# Minibinder variants against ribosomal protein uS9

The target was small ribosomal subunit protein uS9 from Lawsonia intracellularis.

Target sequence: MSTEFNYATGRRKTAVARTRLYPGNGTIKINGRPLENYFPRKSLQMIIRQPLVHTKLLDKYDIKINVSGGGVSGQAEAVRHGISRALLEVNPELRSLLKPVGFLTRDARQKERKKYGLRAARAKYQYSKR

Starting binder: MLSRFEVFKQFLIASFKLAKKYGLSADEFNEVLHMQMKSYGREVIKAGEKYDEDEAEKVVEELAEKYEKDLAAEQ

Co-folded model of the target and the binder:
């Protein structure tokens, strides 16, 4: 297919995001819906935009994503991962911006870490155990 | 040039400014910070480095507190 887009799959837990980047002006559609409609919570909207803002490409692409599986936050992370990988298809030099902040990582050694440390995030609002 | 931890800190500071621009609540920004800390931790572990979770949480908590105070001052 000679369609004019870059493609990547993003993943988080059981969530899968099939991500297509087209040259454009910054629209983001998820499962046929605007970003704000599919993810009304602003924190998730911001998470999804971060790779584009961090690489200064926010208004350069129209992005179409089909996401399935997982919970809502897992889907948002899968979308971010998919966008980040698709950006590497456009320009491999972006790896130095995206990798250090963890946007390209899916299968790090989380099982070892989970077995060793069972803590949730330690912010006072989300501290689950002493 | 910059360490992985310093890149992470700079990224969170940029996220602070972006969250203000998008009008996130303190609770919403705290969610962003913790999602970013988890992403950073996964990258540190994948790189074969020791993940100092307490160090990362300290930065997150300081920024979360500052964001909440800034919002209150704007009221």
């Amino acid at each position: 297919m000679s369609t004019e887009f870059n493609y990547a799959t993003g993943r988080r837990k059981t969530a899968v995001a099939r991500t297509r980047l087209y040259p454009g002006n910054g629209t983001i559609k998820i499962n046929g819906r605007p970003l704000e409609n599919y993810f009304p919570r602003k924190s998730l909207q911001m998470i999804i935009r971060q790779p584009l803002v961090h690489t200064k490409l926010l208004d350069k692409y129209d992005i179409k994503i089909n996401v399935s599986g997982g919970g809502v936050s897992g889907q948002a992370e899968a979308v971010r991962h998919g966008i980040s990988r698709a950006l590497l298809e456009v320009n491999p030099e972006l790896r130095s911006l995206l990798k250090p902040v963890g946007f390209l990582t899916r299968d790090a050694r989380q099982k070892e870490r989970k077995k060793y440390g069972l803590r949730a995030a330690r912010a006072k609002y989300q501290y689950s155990k002493r | 040039m910059l360490s992985r931890f310093e890149v992470f800190k700079q990224f969170l500071i940029a996220s602070f400014k972006l969250a203000k621009k998008y009008g996130l609540s303190a609770d919403e920004f705290n969610e962003v910070l913790h999602m970013q800390m988890k992403s950073y931790g996964r990258e540190v572990i994948k790189a074969g480095e020791k993940y100092d979770e307490d160090e990362a949480e300290k930065v997150v908590e300081e920024l979360a507190e500052k964001y909440e105070k800034d919002l209150a001052a704007e009221q």

All structures and binding outcomes were computed predictions rather than measurements.

## Trial 1

Variant E31N/Q36S/S39E showed a large loss in predicted affinity relative to the start. On binder helix 2, Glu31 had engaged target Arg41 and Ser43, Gln36 had hydrogen-bonded to target Gln50 and Arg80, and Ser39 to that same arginine. Disrupting this polar network may have been costly, but the variant could not be placed reliably.

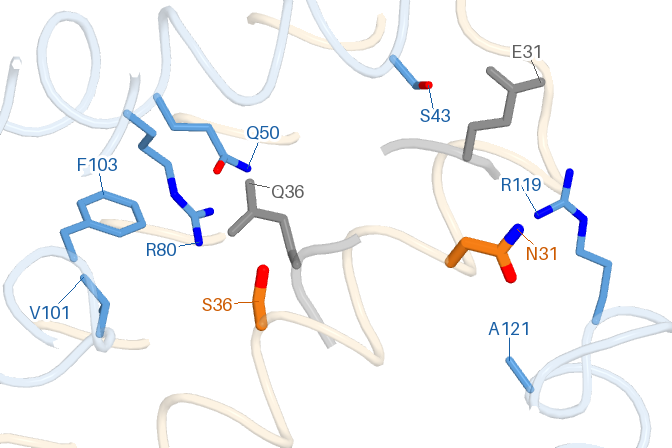
Q36S and E31N near target Ser43, Gln50 and Arg80, with old side chains gray, new ones orange and target residues blue. In every panel, a dashed line is a polar contact in that particular model; the text follows the consensus of the predictions, so the two can differ.

## Trial 2

V7M/Q36S/R42N was predicted to be an improvement and became the current lead. Binder Asn42 removed a positive charge beside target Arg12 and Arg80, plausibly easing repulsion. On helix 1, the longer Met7 reached target Leu97 as well as Pro100, while binder Ser36 bonded only to target Gln50. The pose shifted, and no swap could be credited alone.

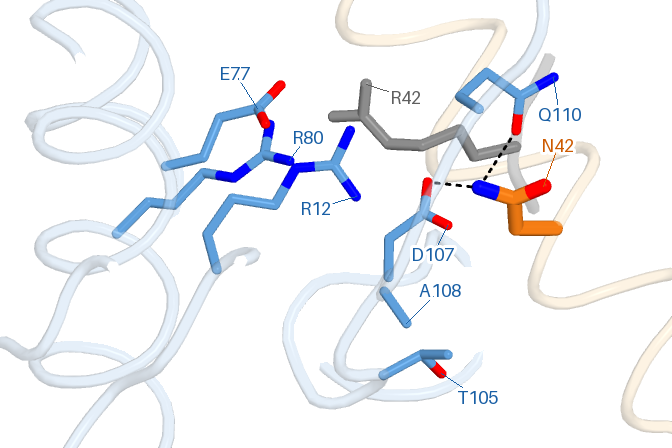
R42N with target Arg12, Glu77 and Arg80.

## Trial 3

According to the model, M7K/Q10L/F11Y/M35K likely had little effect on binding, and the lead stood. Binder Lys7 traded packing on target Leu97 for a hydrogen bond to the Ser96 backbone, and binder Tyr11 added target Val101. Binder Lys35 formed a salt bridge with target Glu77, while binder Glu31 lost its bridge to target Arg41. These exchanges may have balanced out.

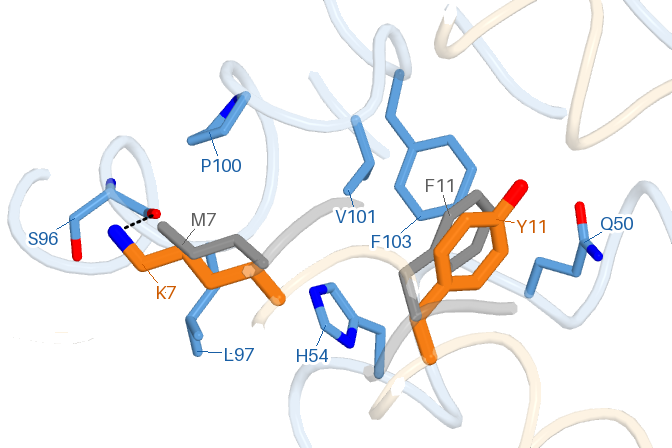
F11Y and M7K with target His54, Ser96 and Val101.

## Trial 4

Variant F11Y/L18M/N30T/N42R showed essentially no change in predicted affinity and was not retained. Binder Tyr11 hydrogen-bonded to target Gln50, and binder Met18 reached target Leu58. The restored Arg42 again faced target Arg12 and Arg80, although a salt bridge to target Glu77 may have offset the repulsion.

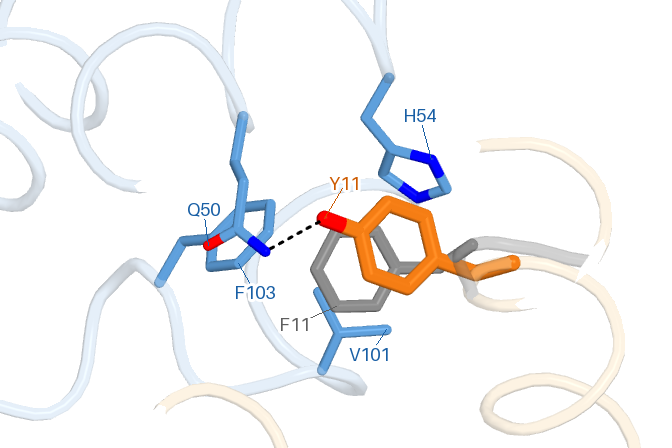
F11Y with target Gln50, His54, Val101 and Phe103.

## Trial 5

L18M/E31Y/N42R was a predicted setback. The binder adopted a different pose, in which its Met18 had no stable partner and its Arg42 paired with target Glu4. Because the other two swaps had been tolerated in trial 4, suspicion fell on bulky, uncharged Tyr31, which lost the links to target Arg41 and Ser43.

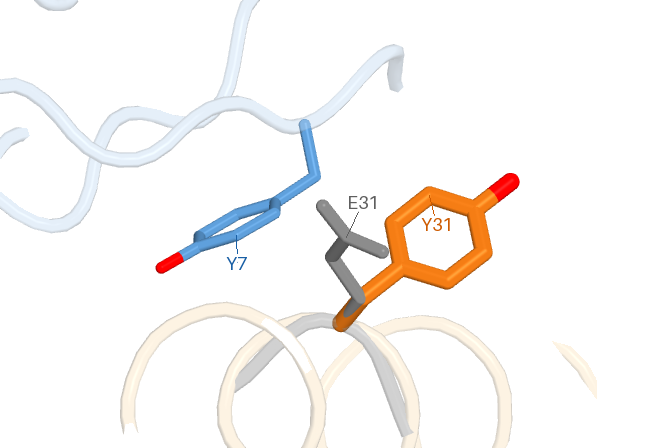
E31Y near target Tyr7, with the old binder overlaid on the new pose.

## Trial 6

The model indicated that H34F/E57Q/E61N/E65N likely enhanced binding slightly, and it became the current lead. None of the replaced residues had made stable contacts. On helix 2, Phe34 now lay against target Gly117 and Leu118; on helix 3, Gln57 met target Ala120 and binder Asn65 grazed target Lys124. This extra packing may explain the small gain.

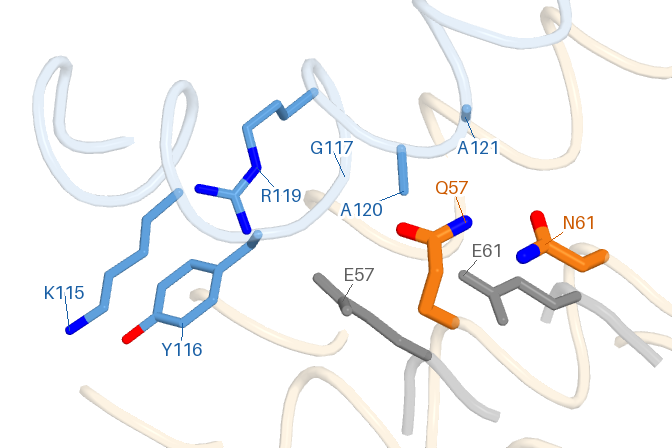
E57Q and E61N with target Arg119, Ala120 and Ala121.

## Trial 7

Variant F11H/G23D/Y51L showed a large loss in computed affinity. Binder His11 kept the phenylalanine's partners and hydrogen-bonded to target Gln50. In the binder's loops, Asp23 preserved the backbone bond to target Lys42, and position 51 moved from target Tyr116 to Lys115 and Leu118. These contacts did not readily explain so large a drop.

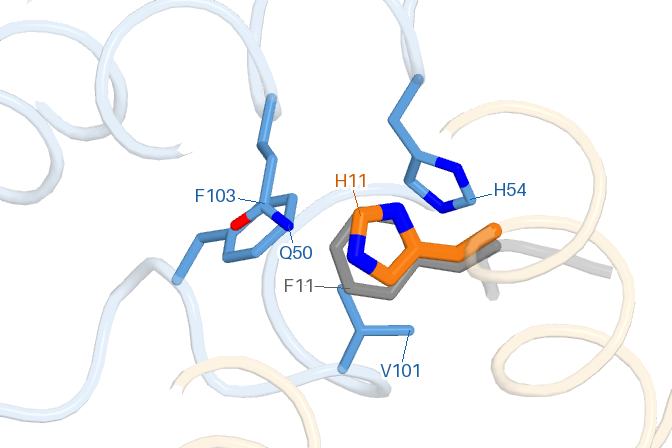
F11H with target Gln50, His54 and Phe103.

## Trial 8

M7Q/Y22R/E31D was likely a setback for modelled binding. Binder Gln7 gave up hydrophobic contact with target Leu97, and binder Arg22 placed a positive charge beside target Arg49. The shorter Asp31 kept the salt bridge to target Arg41 but lost Ser43, suggesting that reach mattered there as well as charge.

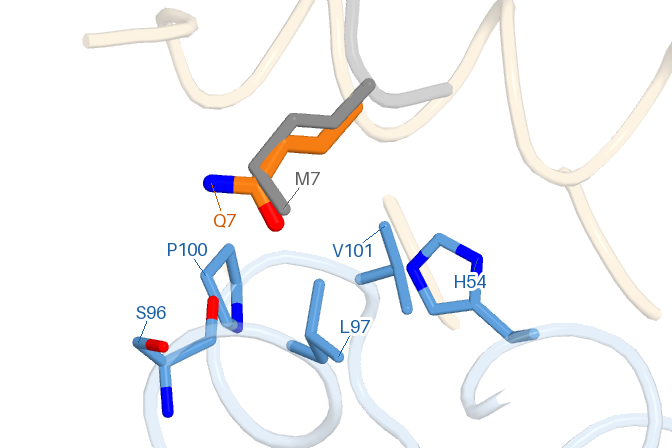
M7Q with target Leu97 and Pro100.

## Trial 9

According to the model, F11S/E43D/Q57I likely diminished binding greatly. Binder Phe11 had rested against target Gln50, His54 and Phe103, while binder Glu43 had bonded to target Lys99 and Thr105. Neither smaller replacement held a stable contact, and the binder docked differently, perhaps because both helices lost a foothold at once.

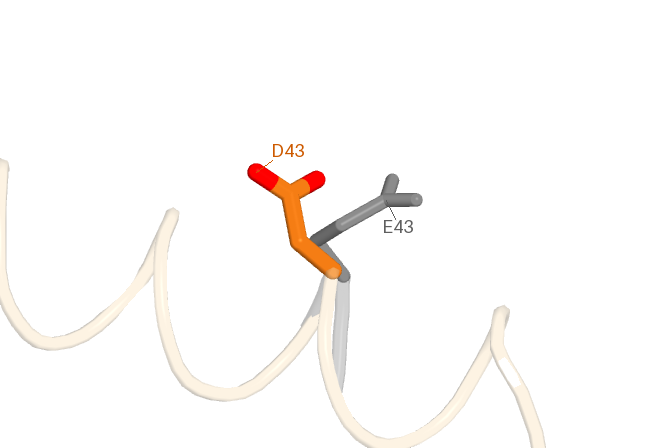
E43D, with the old binder overlaid on the new pose.

## Trial 10

Variant F34M/K38D/Y40F showed a loss in predicted affinity. Binder Asp38 formed salt bridges with target Arg12 and Lys114 but sat near target Glu77, exchanging one charge conflict for another. Binder Met34 left target Gly117 and Leu118 for Tyr127. Hydrogen bonds to target Pro100 and Lys42 also disappeared elsewhere, and together these losses may have outweighed the new bridges.

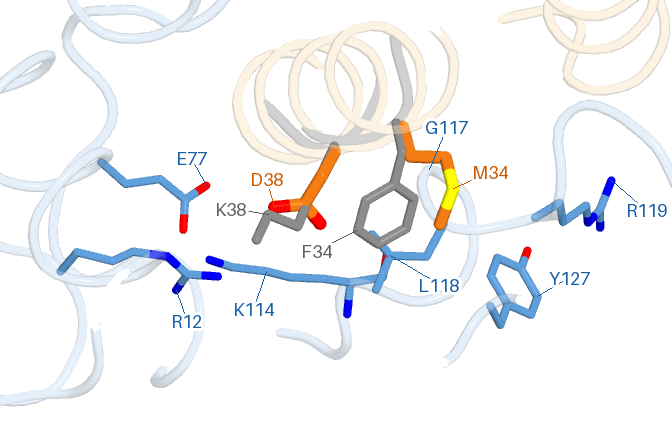
K38D and F34M with target Arg12, Glu77, Lys114 and Tyr127.

## Trial 11

M7V/F11A/S36Q was a predicted improvement and became the current lead. Binder Val7 retained target Leu97 and Pro100, and binder Gln36 added packing to the hydrogen bond with target Gln50. Binder Ala11 touched only target His54, but the pose shifted, bringing binder Ala14 onto target Val53 and binder Leu18 onto target Arg49. Removing the ring may have let helix 1 settle differently, although that swap was not tested alone.

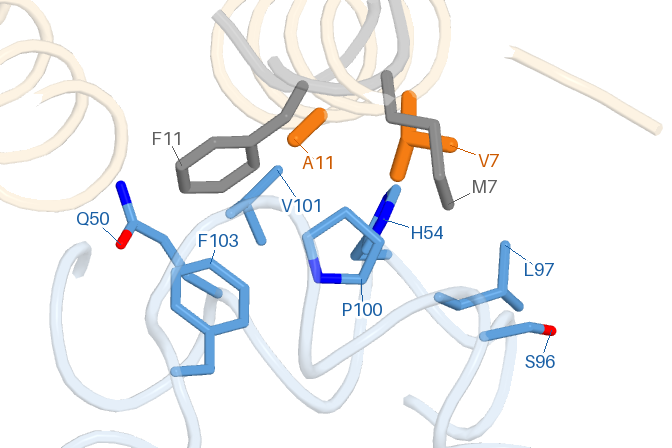
M7V and F11A with target His54, Leu97 and Pro100.

## Trial 12

The model indicated that Y22R/E28Q/V32N likely weakened binding sharply. Binder Tyr22, Glu28 and Val32 had together covered target Lys42, Ser43, Met46 and Arg49; in the new pose, all three positions left that helix. Polar Asn32 was plausibly a poor match for the methionine, and cationic Arg22 for the arginine.

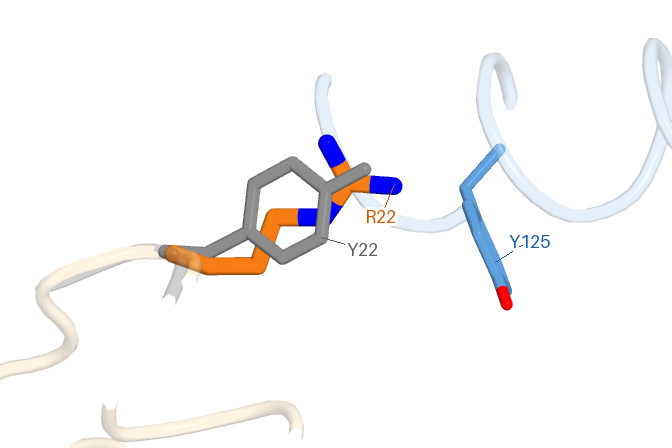
Y22R near target Tyr125, with the old binder overlaid on the new pose.

## Trial 13

Variant V7K/A11Y/E31D/F34Y showed a large loss in modelled affinity. Both tyrosines gained contacts, but binder Lys7 lost target Leu97, binder Asp31 again lost target Ser43, and binder Ala14 left target Val53. The added aromatic packing apparently could not compensate.

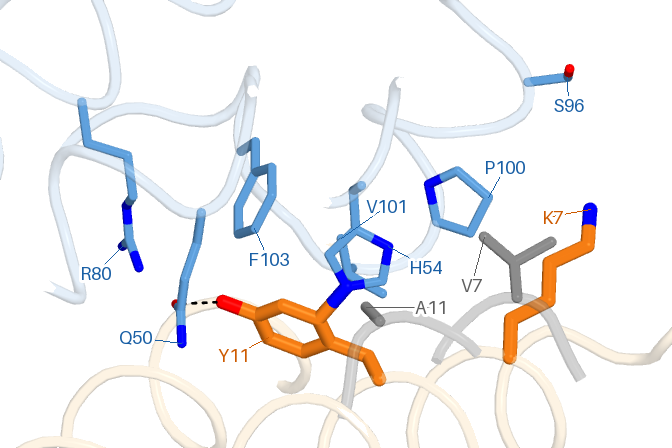
A11Y and V7K with target Gln50, His54 and Pro100.

## Trial 14

R4L/L18Y/V32S/E53W was predicted to be a major setback. Binder Tyr18 hydrogen-bonded to target Arg49, but binder Tyr22 lost its packing on target Met46 and Arg49, possibly displaced by the larger neighbour. Binder Ser32 offered less nonpolar surface than valine, and binder Trp53 exchanged a salt bridge with target Arg119 for packing against target Leu118.

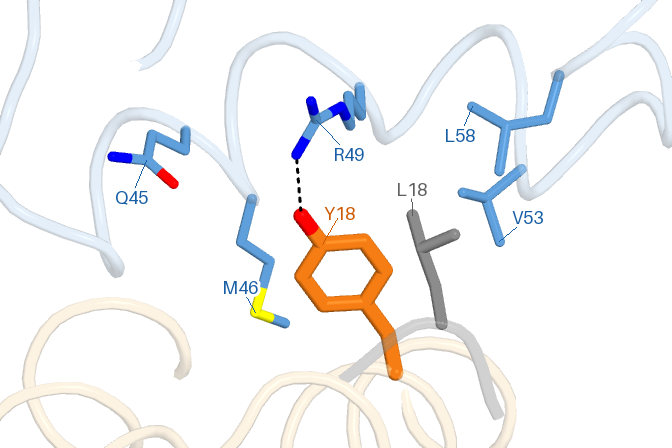
L18Y with target Met46, Arg49 and Val53.

## Trial 15

According to the model, K21R/L24F/E43Y likely diminished binding greatly. Binder Arg21 gained a salt bridge to target Asp59, and binder Phe24 kept the leucine's partners. Uncharged Tyr43 still lay against target Lys99 but lost the salt bridge to it and the hydrogen bond to target Thr105, a plausible source of the decline. Binder Ser39 also released target Arg80.

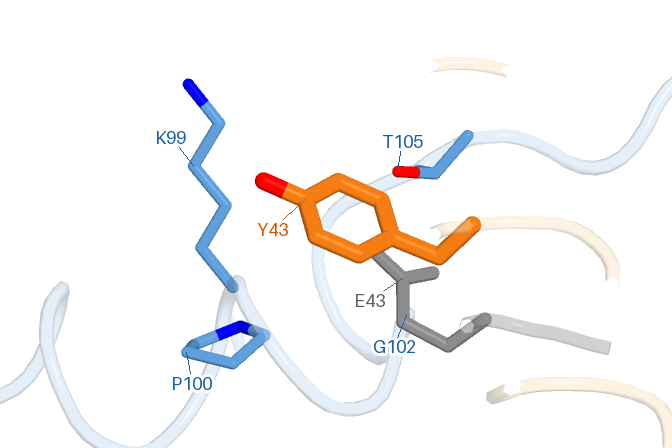
E43Y with target Lys99, Pro100, Gly102 and Thr105.

## Trial 16

Variant A11F/A14G/N42R/I45E showed a large loss in predicted affinity. Binder Arg42 and Glu45 formed salt bridges, the former with target Asp107 and the latter with target Arg109 and Arg113, though binder Arg42 also sat near both arginines. Binder Phe11 regained broad packing, yet helix 1 lost contacts at positions 7, 14, 18 and 22. Glycine may also have destabilized that helix.

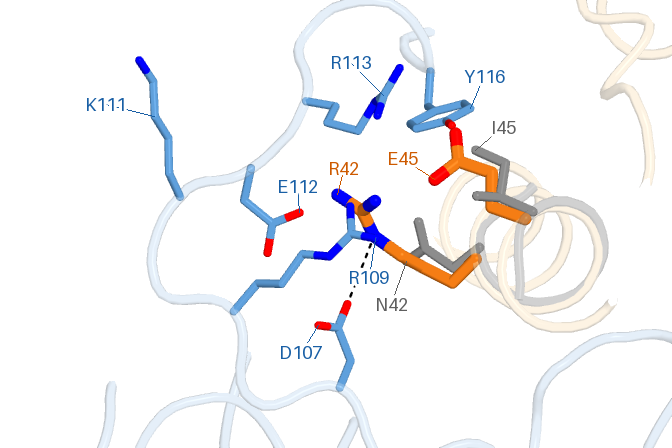
N42R and I45E near target Asp107, Arg109 and Arg113, with the old binder overlaid on the new pose.

## Trial 17

A14G/M35K/E43M was probably a setback, though this prediction was less certain. Binder Gly14 only brushed target Val53, and binder Lys35 kept target Ile47 but lost Leu44 and Glu77. Binder Met43 stayed against the target around Pro100, but its nonpolar side chain could not reproduce the bonds to target Lys99 and Thr105.

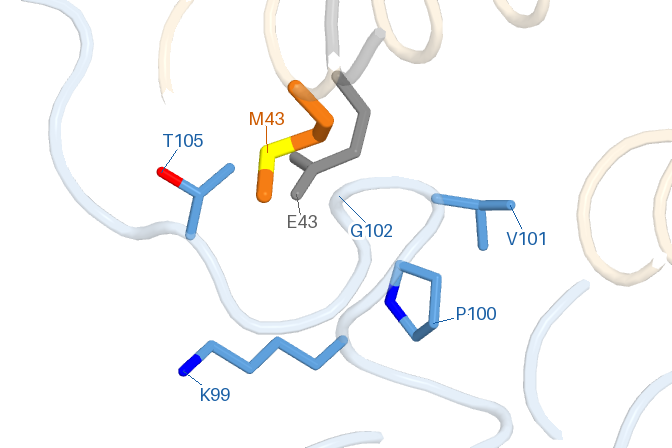
E43M with target Lys99, Pro100 and Thr105.

## The best design and the target's preferences

The lead from trial 11 was the best overall and was predicted to bind far better than the start. Its net swaps were F11A/H34F/R42N/E57Q/E61N/E65N, since positions 7 and 36 had reverted.

Final binder: MLSRFEVFKQALIASFKLAKKYGLSADEFNEVLFMQMKSYGNEVIKAGEKYDEDEAQKVVNELANKYEKDLAAEQ

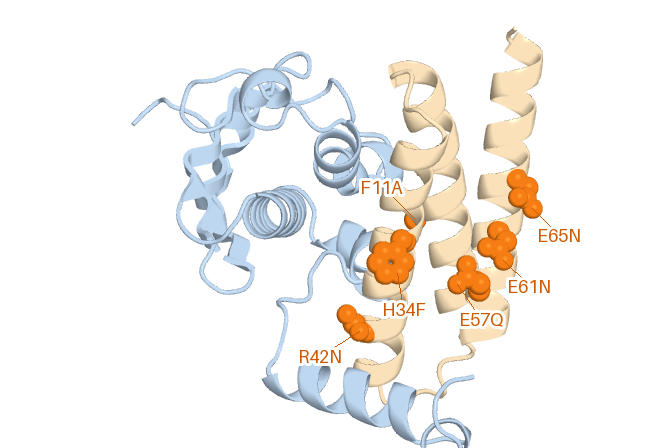
The final complex, with the target pale blue, the binder pale orange and side chains differing from the start as orange spheres.

The predictions favored a largely nonpolar binder face: Val7 against target Leu97 and Pro100, small Ala11 and Ala14 against target His54 and Val53, and binder Leu18, Tyr22, Leu24, Val32 and Met35 around target Met46 and Ile47. Rings at position 11 suited earlier leads, but both variants that later restored one fared far worse.

Among polar contacts, they favored binder Glu31 for target Arg41 and Ser43, and binder Glu43 for target Lys99 and Thr105. Binder Gln36, Ser39 and Glu53 added bonds to target Gln50, Arg80 and Arg119, respectively, and position 42 was neutral in every improved design.

Because swaps always came in groups, individual effects remained inferences. On that basis, the predictions argued against replacing binder Glu31 or Glu43, even with aspartate, and against a polar residue at position 32, arginine at 22 or glycine at 14.